Mutating a minibinder against a LuxR family response regulator

The target is a two-component transcriptional response regulator of the LuxR family, from Actinomycetes.

Target sequence: METIKLLLVDDHPVVREGLAGMLAGQPDFDVVATAKDGAEAVQLDAAHTPDVILMDLRMPGMDGVTAIGEIKRKRPFANILVLTTYDSDADILRAIEAGATGYLLKDTPREELYRAIRAAANGESVLAPAVAARLMTRVRAPAEEKPHCP

Starting binder sequence: MREAVYEFLESYYERLLEYEGSLTRDDADDVADDLLAEAERDNLNSPVLEILRDIKEGARELFGFFFSEGDVSADDIREFVDQYRRAALRLIDQ

Structure prediction before any mutation:
Amino acid sequence: METIKLLLVDDHPVVREGLAGMLAGQPDFDVVATAKDGAEAVQLDAAHTPDVILMDLRMPGMDGVTAIGEIKRKRPFANILVLTTYDSDADILRAIEAGATGYLLKDTPREELYRAIRAAANGESVLAPAVAARLMTRVRAPAEEKPHCP
Amino acid sequence: MREAVYEFLESYYERLLEYEGSLTRDDADDVADDLLAEAERDNLNSPVLEILRDIKEGARELFGFFFSEGDVSADDIREFVDQYRRAALRLIDQ
Repeated sequence: METIKLLLVDDHPVVREGLAGMLAGQPDFDVVATAKDGAEAVQLDAAHTPDVILMDLRMPGMDGVTAIGEIKRKRPFANILVLTTYDSDADILRAIEAGATGYLLKDTPREELYRAIRAAANGESVLAPAVAARLMTRVRAPAEEKPHCP
Repeated sequence: MREAVYEFLESYYERLLEYEGSLTRDDADDVADDLLAEAERDNLNSPVLEILRDIKEGARELFGFFFSEGDVSADDIREFVDQYRRAALRLIDQ
């Protein structure tokens, strides 16, 4: 029986432990480590070489976008699925440009999350429809506009 | 301290059962707020209250994973509440 090795990255201890417990209920998932920030994620990625990394973007210290970039520099084929509260189109774009394999919101039902993890383990890109729509809008807009995000 | 956290989680489970079939994120958050207010009136100490606030915040963030469209079962509610026990133990042991 083959399992998908998972690394969970989230700064909130209850969210981190809750996601770990939820995912461990799936027979094909193995949560090999959890990280509380981007620096830990980089270290644990190197140590465990997980099949899929679930990455929150907004964390104190090293943020998720920076962590994605560091991980992808060292392991270009790493599968990184962002799982976060939606805040801005700029965060979505930065994560994709840094190398994220997919982008989901924490409002995603868990069955959709499970399917996305399995797809990401196979190297498939996964974007929530709302995220995909916003990315398409950014592609159509003139480049180099510097939005002022408050 | 462990007893207060476990009592909170069991009360949370029991009250969420009253919403079976119609539970929303705001309903679950309101229940957690009511229980937190009760804990404050019972003069639970500040470290325990901080743990309970973390549980409320985490439960609000995780709600969408457990309660998609459609009916909410008692088993779904139990699984939702049980996710916080490990986290609570770690926070207590810090």

All structures and binding effects here are computed, not measured.

Round one makes Glu57Lys and Phe65Tyr, and the variant is predicted to bind much worse than the starting design. On the binder's third helix, Lys57 still rests against target His12 but loses the glutamate's hydrogen bond to it. Phe65 sits among the target's Leu19, Met22, Leu83, Lys106, Arg110 and Leu113, and tyrosine loses touch with Leu83. A hydroxyl may suit this greasy pocket poorly, though either mutation could be responsible.

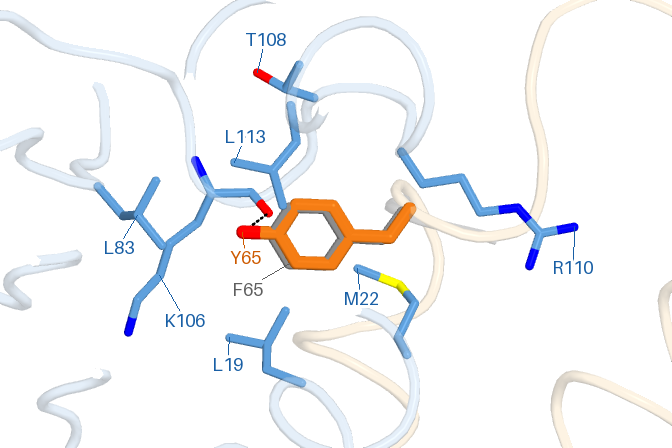
Phe65Tyr near target Leu19, Met22 and Leu83, with the old side chain gray, the new one orange and target residues blue. Dashes in these pictures mark polar contacts in a single prediction; a bond that most other predictions lack is treated as absent in the text.

Round two tries Asp54Phe and Gly58Ser, which are predicted to make the binder far worse at holding the target. Both original residues, on helix three, only graze the target around His12 and Val14. Larger side chains might crowd this spot, but the variant has no reliable modelled pose to check.

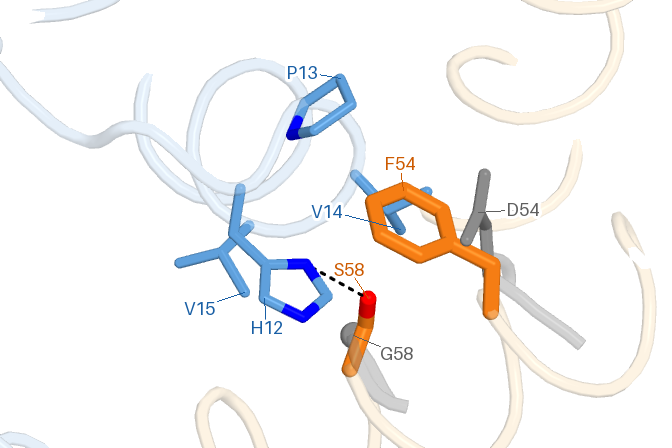
Asp54Phe and Gly58Ser beside target His12, Pro13, Val14 and Val15.

In round three, Leu62Lys with Phe65Trp is expected to be highly detrimental to binding. Leu62, also on helix three, normally lies against target Val15, Gly18 and Leu19. The variant cannot be placed with confidence, although a charge on that nonpolar patch and a larger ring in the neighboring pocket are both plausible liabilities.

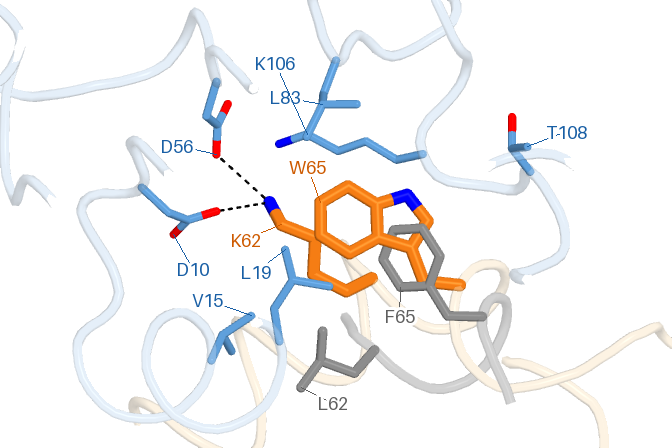
Leu62Lys and Phe65Trp with target Val15, Leu19, Leu83 and Lys106.

Following Asp54Leu in round four, the binder is predicted to bind more tightly. Where aspartate hardly reached the target, leucine nestles against His12 and Pro13, probably because a nonpolar side chain covers their rings better than a short, charged one. This design becomes the current lead.

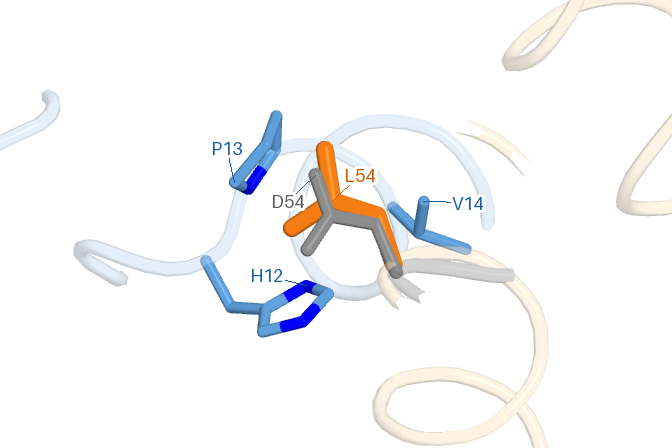
Asp54Leu next to target His12, Pro13 and Val14.

Round five's variant, Phe66Ile with Leu91Trp, is predicted to bind far worse than the current lead. Phe66, on helix three, lies against target Met22 and Arg110, whereas isoleucine only brushes Arg110. On helix four, Trp91 adds target Val14 to leucine's contact with Pro13. Elsewhere, binder Glu57 lets go of His12 and Phe65 stops packing against Arg110, suggesting a wider disturbance.

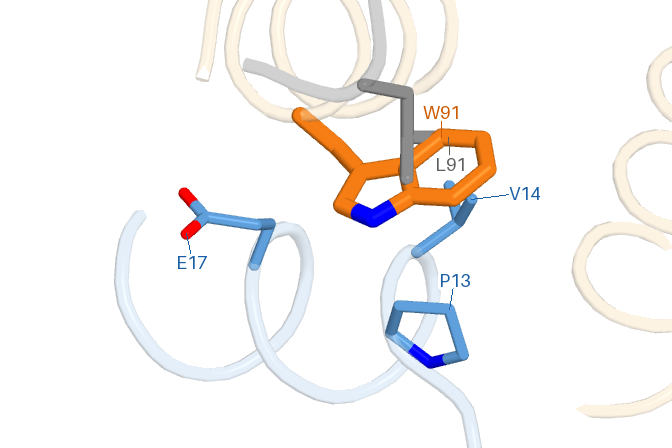
Leu91Trp beside target Pro13, Val14 and Glu17.

Round six brings Arg25Gln and Arg90Lys, which the prediction says leave the binder worse at holding the target. Arg25, on helix two, lightly touches target Asp107, and glutamine makes no lasting contact. On helix four, Lys90 keeps arginine's packing and salt bridge with target Glu17. Losing a positive charge near Asp107 may matter, but such small contact changes explain little.

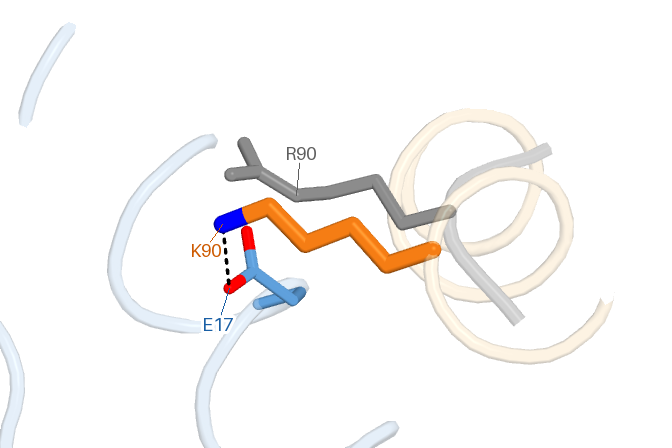
Arg90Lys opposite target Glu17.

For predicted binding, round seven's Leu62Val and Phe66Met are strongly detrimental. The shorter Val62 keeps target Val15 and Leu19 but misses Gly18. Met66 keeps Met22 and trades packing on Arg110 for a hydrogen bond involving the backbone. Binder Phe65 picks up target Thr108 but loses its packing and backbone hydrogen bond with Arg110, and binder Glu79 loses its salt bridge to that arginine. The looser hold on Arg110 is a likely cost.

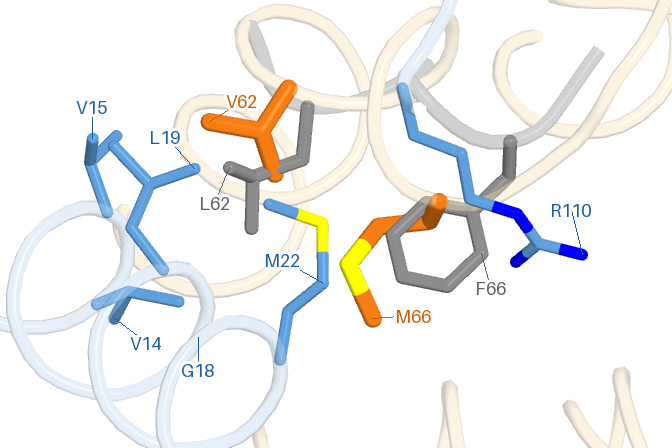
Leu62Val and Phe66Met with target Val15, Gly18, Leu19, Met22 and Arg110.

With Leu62Tyr and Arg86His in round eight, the binder is expected to bind much less tightly. Tyr62 gives up target Gly18 and reaches Lys106, while His86, on helix four, loses arginine's faint touch on target Gly21. Binder Glu61 and Phe65 gain packing on Lys106 and Thr108, respectively, but Phe66 comes off Arg110. The larger ring at 62 may shift how the helix sits.

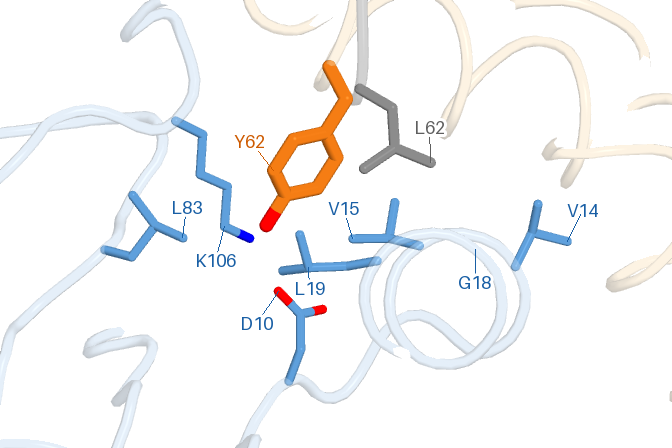
Leu62Tyr among target Val15, Gly18, Leu19 and Lys106.

Round nine pairs Phe65Tyr with Leu91Phe, and this variant is predicted to bind far worse than the current lead. Tyr65 again misses target Leu83 and also stops packing on Arg110, though their backbone hydrogen bond survives. Phe91 adds target Val14, but binder Leu54 loses Pro13 and Arg90 no longer packs on Glu17. As with Trp91, the extra contact comes alongside losses elsewhere.

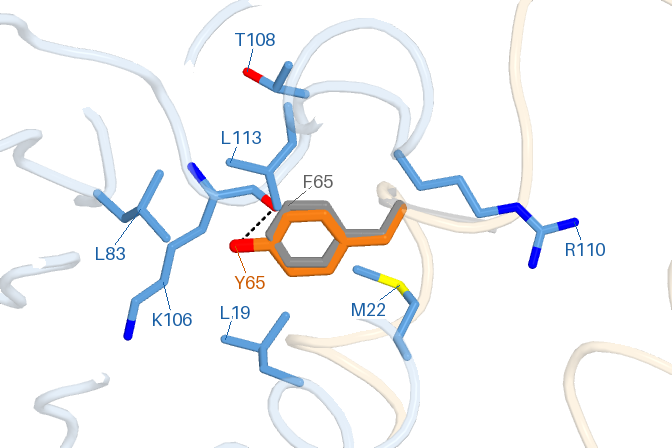
Phe65Tyr among target Leu19, Met22, Leu83, Arg110 and Leu113.

Round ten introduces Glu57Leu and Gln83Asp, predicted to make the binder far worse at holding the target. Leucine cannot form Glu57's hydrogen bond to target His12. Binder Gln83, on helix four, skims target Gly18, Gly21 and Met22, which offer no charged partner for aspartate. With no dependable pose, both explanations remain guesses.

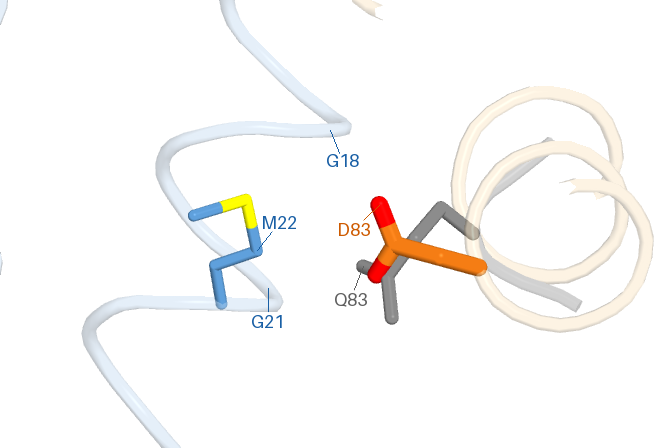
Gln83Asp facing target Gly18, Gly21 and Met22.

In round eleven, Phe67Ile with Gln83Ile is beneficial for predicted binding. Binder position 67 lies in a loop and makes no consistent target contact with either side chain. Ile83 turns a glancing approach into packing on target Gly18. Glycine leaves room for a nonpolar side chain to settle against the helix, so Ile83 is the likelier contributor, though it is not tested alone. Both mutations join the current lead.

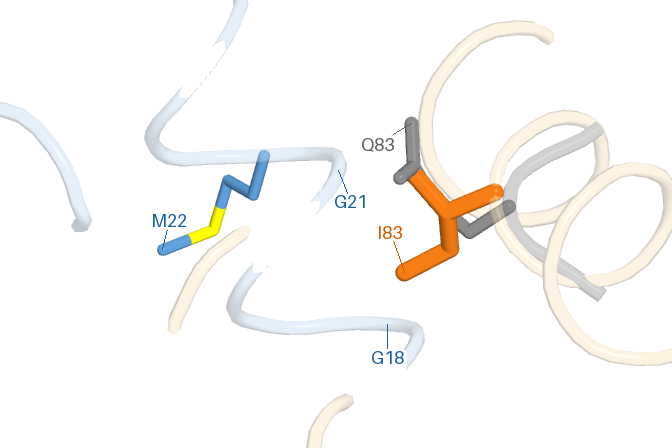
Gln83Ile facing target Gly18, Gly21 and Met22.

After Glu61Gln and Tyr84Leu in round twelve, the binder is predicted to bind more tightly. Glu61, on helix three, forms a salt bridge with target Lys106 but sits near the like-charged Asp10. Glutamine hydrogen-bonds to Lys106 and keeps the packing on Val15, plausibly without that repulsion. On helix four, Leu84 touches target Val14 more lightly than tyrosine did. Meanwhile binder Ile83 gains Met22, Leu91 gains Val14 and Gln94 hydrogen-bonds to Glu17. Either mutation could be helping, and the current lead takes both.

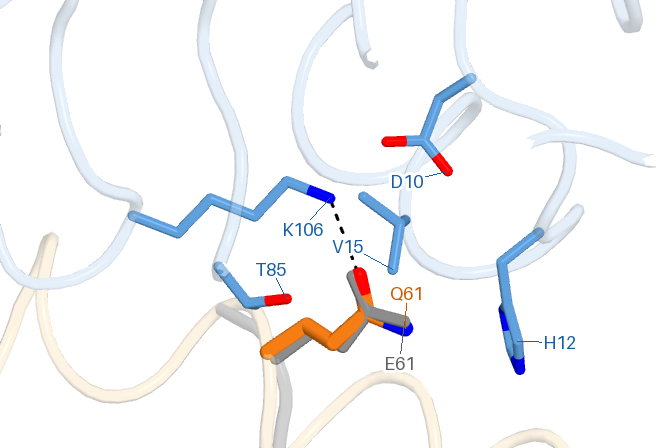
Glu61Gln near target Asp10, Val15 and Lys106.

Round thirteen's Gln61Lys and Phe65Tyr variant binds worse than the current lead, according to the prediction. Lys61 keeps target Val15 but loses the hydrogen bond to Lys106, whose charge it now shares. Tyr65 no longer packs on Leu83, Lys106 or Arg110. A salt bridge gained between binder Arg25 and target Asp107 apparently does not compensate.

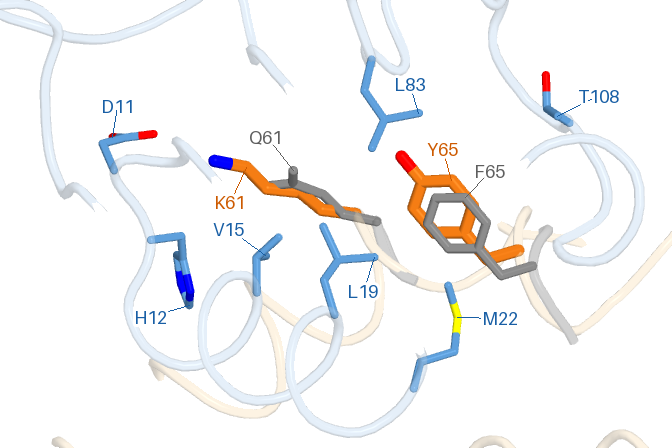
Gln61Lys and Phe65Tyr with target Val15, Leu19, Met22 and Leu83.

Round fourteen makes Leu62Gln and Gly64Thr, which are expected to weaken the binder's hold on the target. Gln62 hydrogen-bonds to the backbone of target Val14 and Leu19, and packs on Val15 and Gly18 instead of Val15 and Leu19. Thr64, on helix three, meets target Asp107 where glycine only skirted that loop. Binder Phe65 gains Thr108 but loses its backbone bond to Arg110, while Phe66 leaves Arg110 and Ile83 leaves Met22. The new contacts seem a poor exchange.

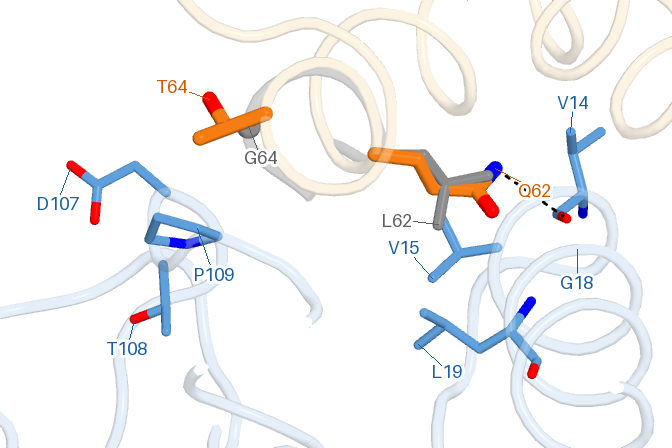
Leu62Gln and Gly64Thr with target Val14, Val15, Gly18, Leu19 and Asp107.

As far as predicted binding goes, Phe66Tyr with Leu91Gln in round fifteen is roughly neutral. Tyr66 preserves the ring's contacts with target Met22 and Arg110. Gln91 keeps target Pro13 but drops Val14 and Glu17, hinting that those contacts are dispensable. The current lead stays as it is.

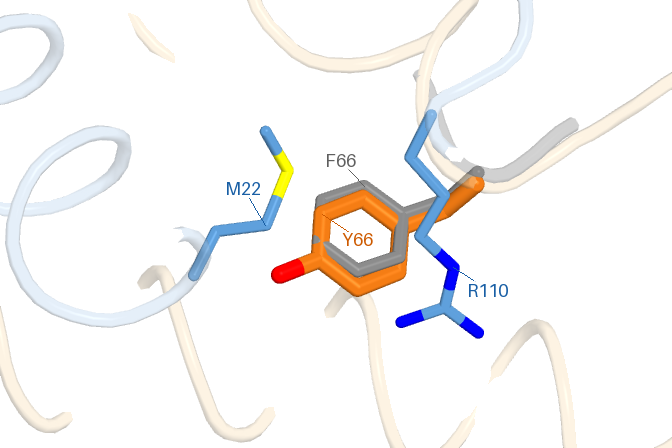
Phe66Tyr against target Met22 and Arg110.

Following Glu57Gln and Arg90Tyr in round sixteen, the binder should, by prediction, bind about as tightly as the current lead. Gln57 retains both the packing and the hydrogen bond with target His12, so the charge may be unnecessary. Tyr90 packs on target Glu17 without a salt bridge, and binder Gln94 loses its bond to Glu17. Neither mutation is kept.

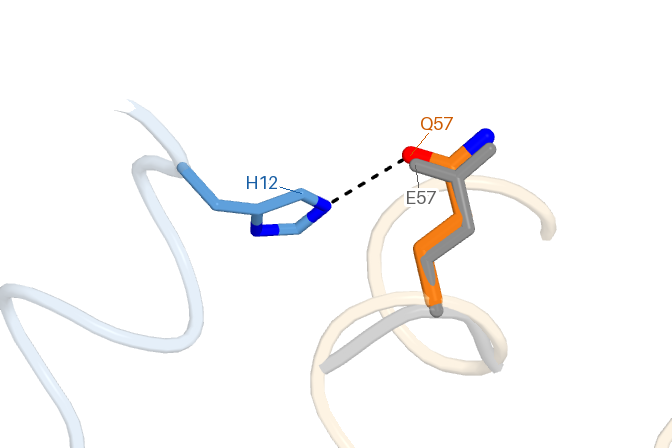
Glu57Gln beside target His12.

The best design overall carries Asp54Leu, Glu61Gln, Phe67Ile, Gln83Ile and Tyr84Leu. It has a confidently modelled interface and is predicted to bind far better than the start.

Final binder sequence: MREAVYEFLESYYERLLEYEGSLTRDDADDVADDLLAEAERDNLNSPVLEILRLIKEGARQLFGFFISEGDVSADDIREFVDILRRAALRLIDQ

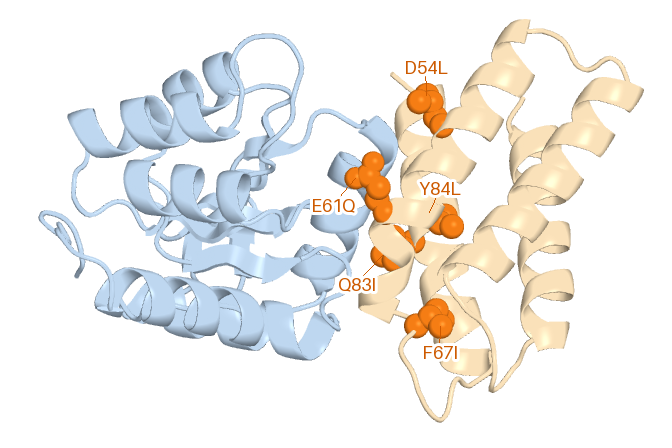
The final complex, with the target pale blue, the binder pale orange and side chains that differ from the start as orange spheres.

The predictions favor a nonpolar core on helix three: binder Leu62 against target Val15 and Leu19, Phe65 in the pocket lined by Leu19, Met22, Leu83 and Leu113, and an aromatic ring at 66 over Met22 and Arg110. Around it, they favor leucine at 54 on target His12 and Pro13, a hydrogen-bonding glutamate or glutamine at 57 for His12, neutral glutamine at 61 between Asp10 and Lys106, and isoleucine at 83 over Gly18. The binder's salt bridge from Arg90 to Glu17 looks more negotiable.

They disfavor replacing binder Leu62 or Phe65, a nonaromatic residue at 66, large rings at 91, lysine at 57 or 61, aspartate at 83, and changes that loosen the hold on target Arg110. Since only Asp54Leu is tested alone, the other preferences are inferences from paired mutations.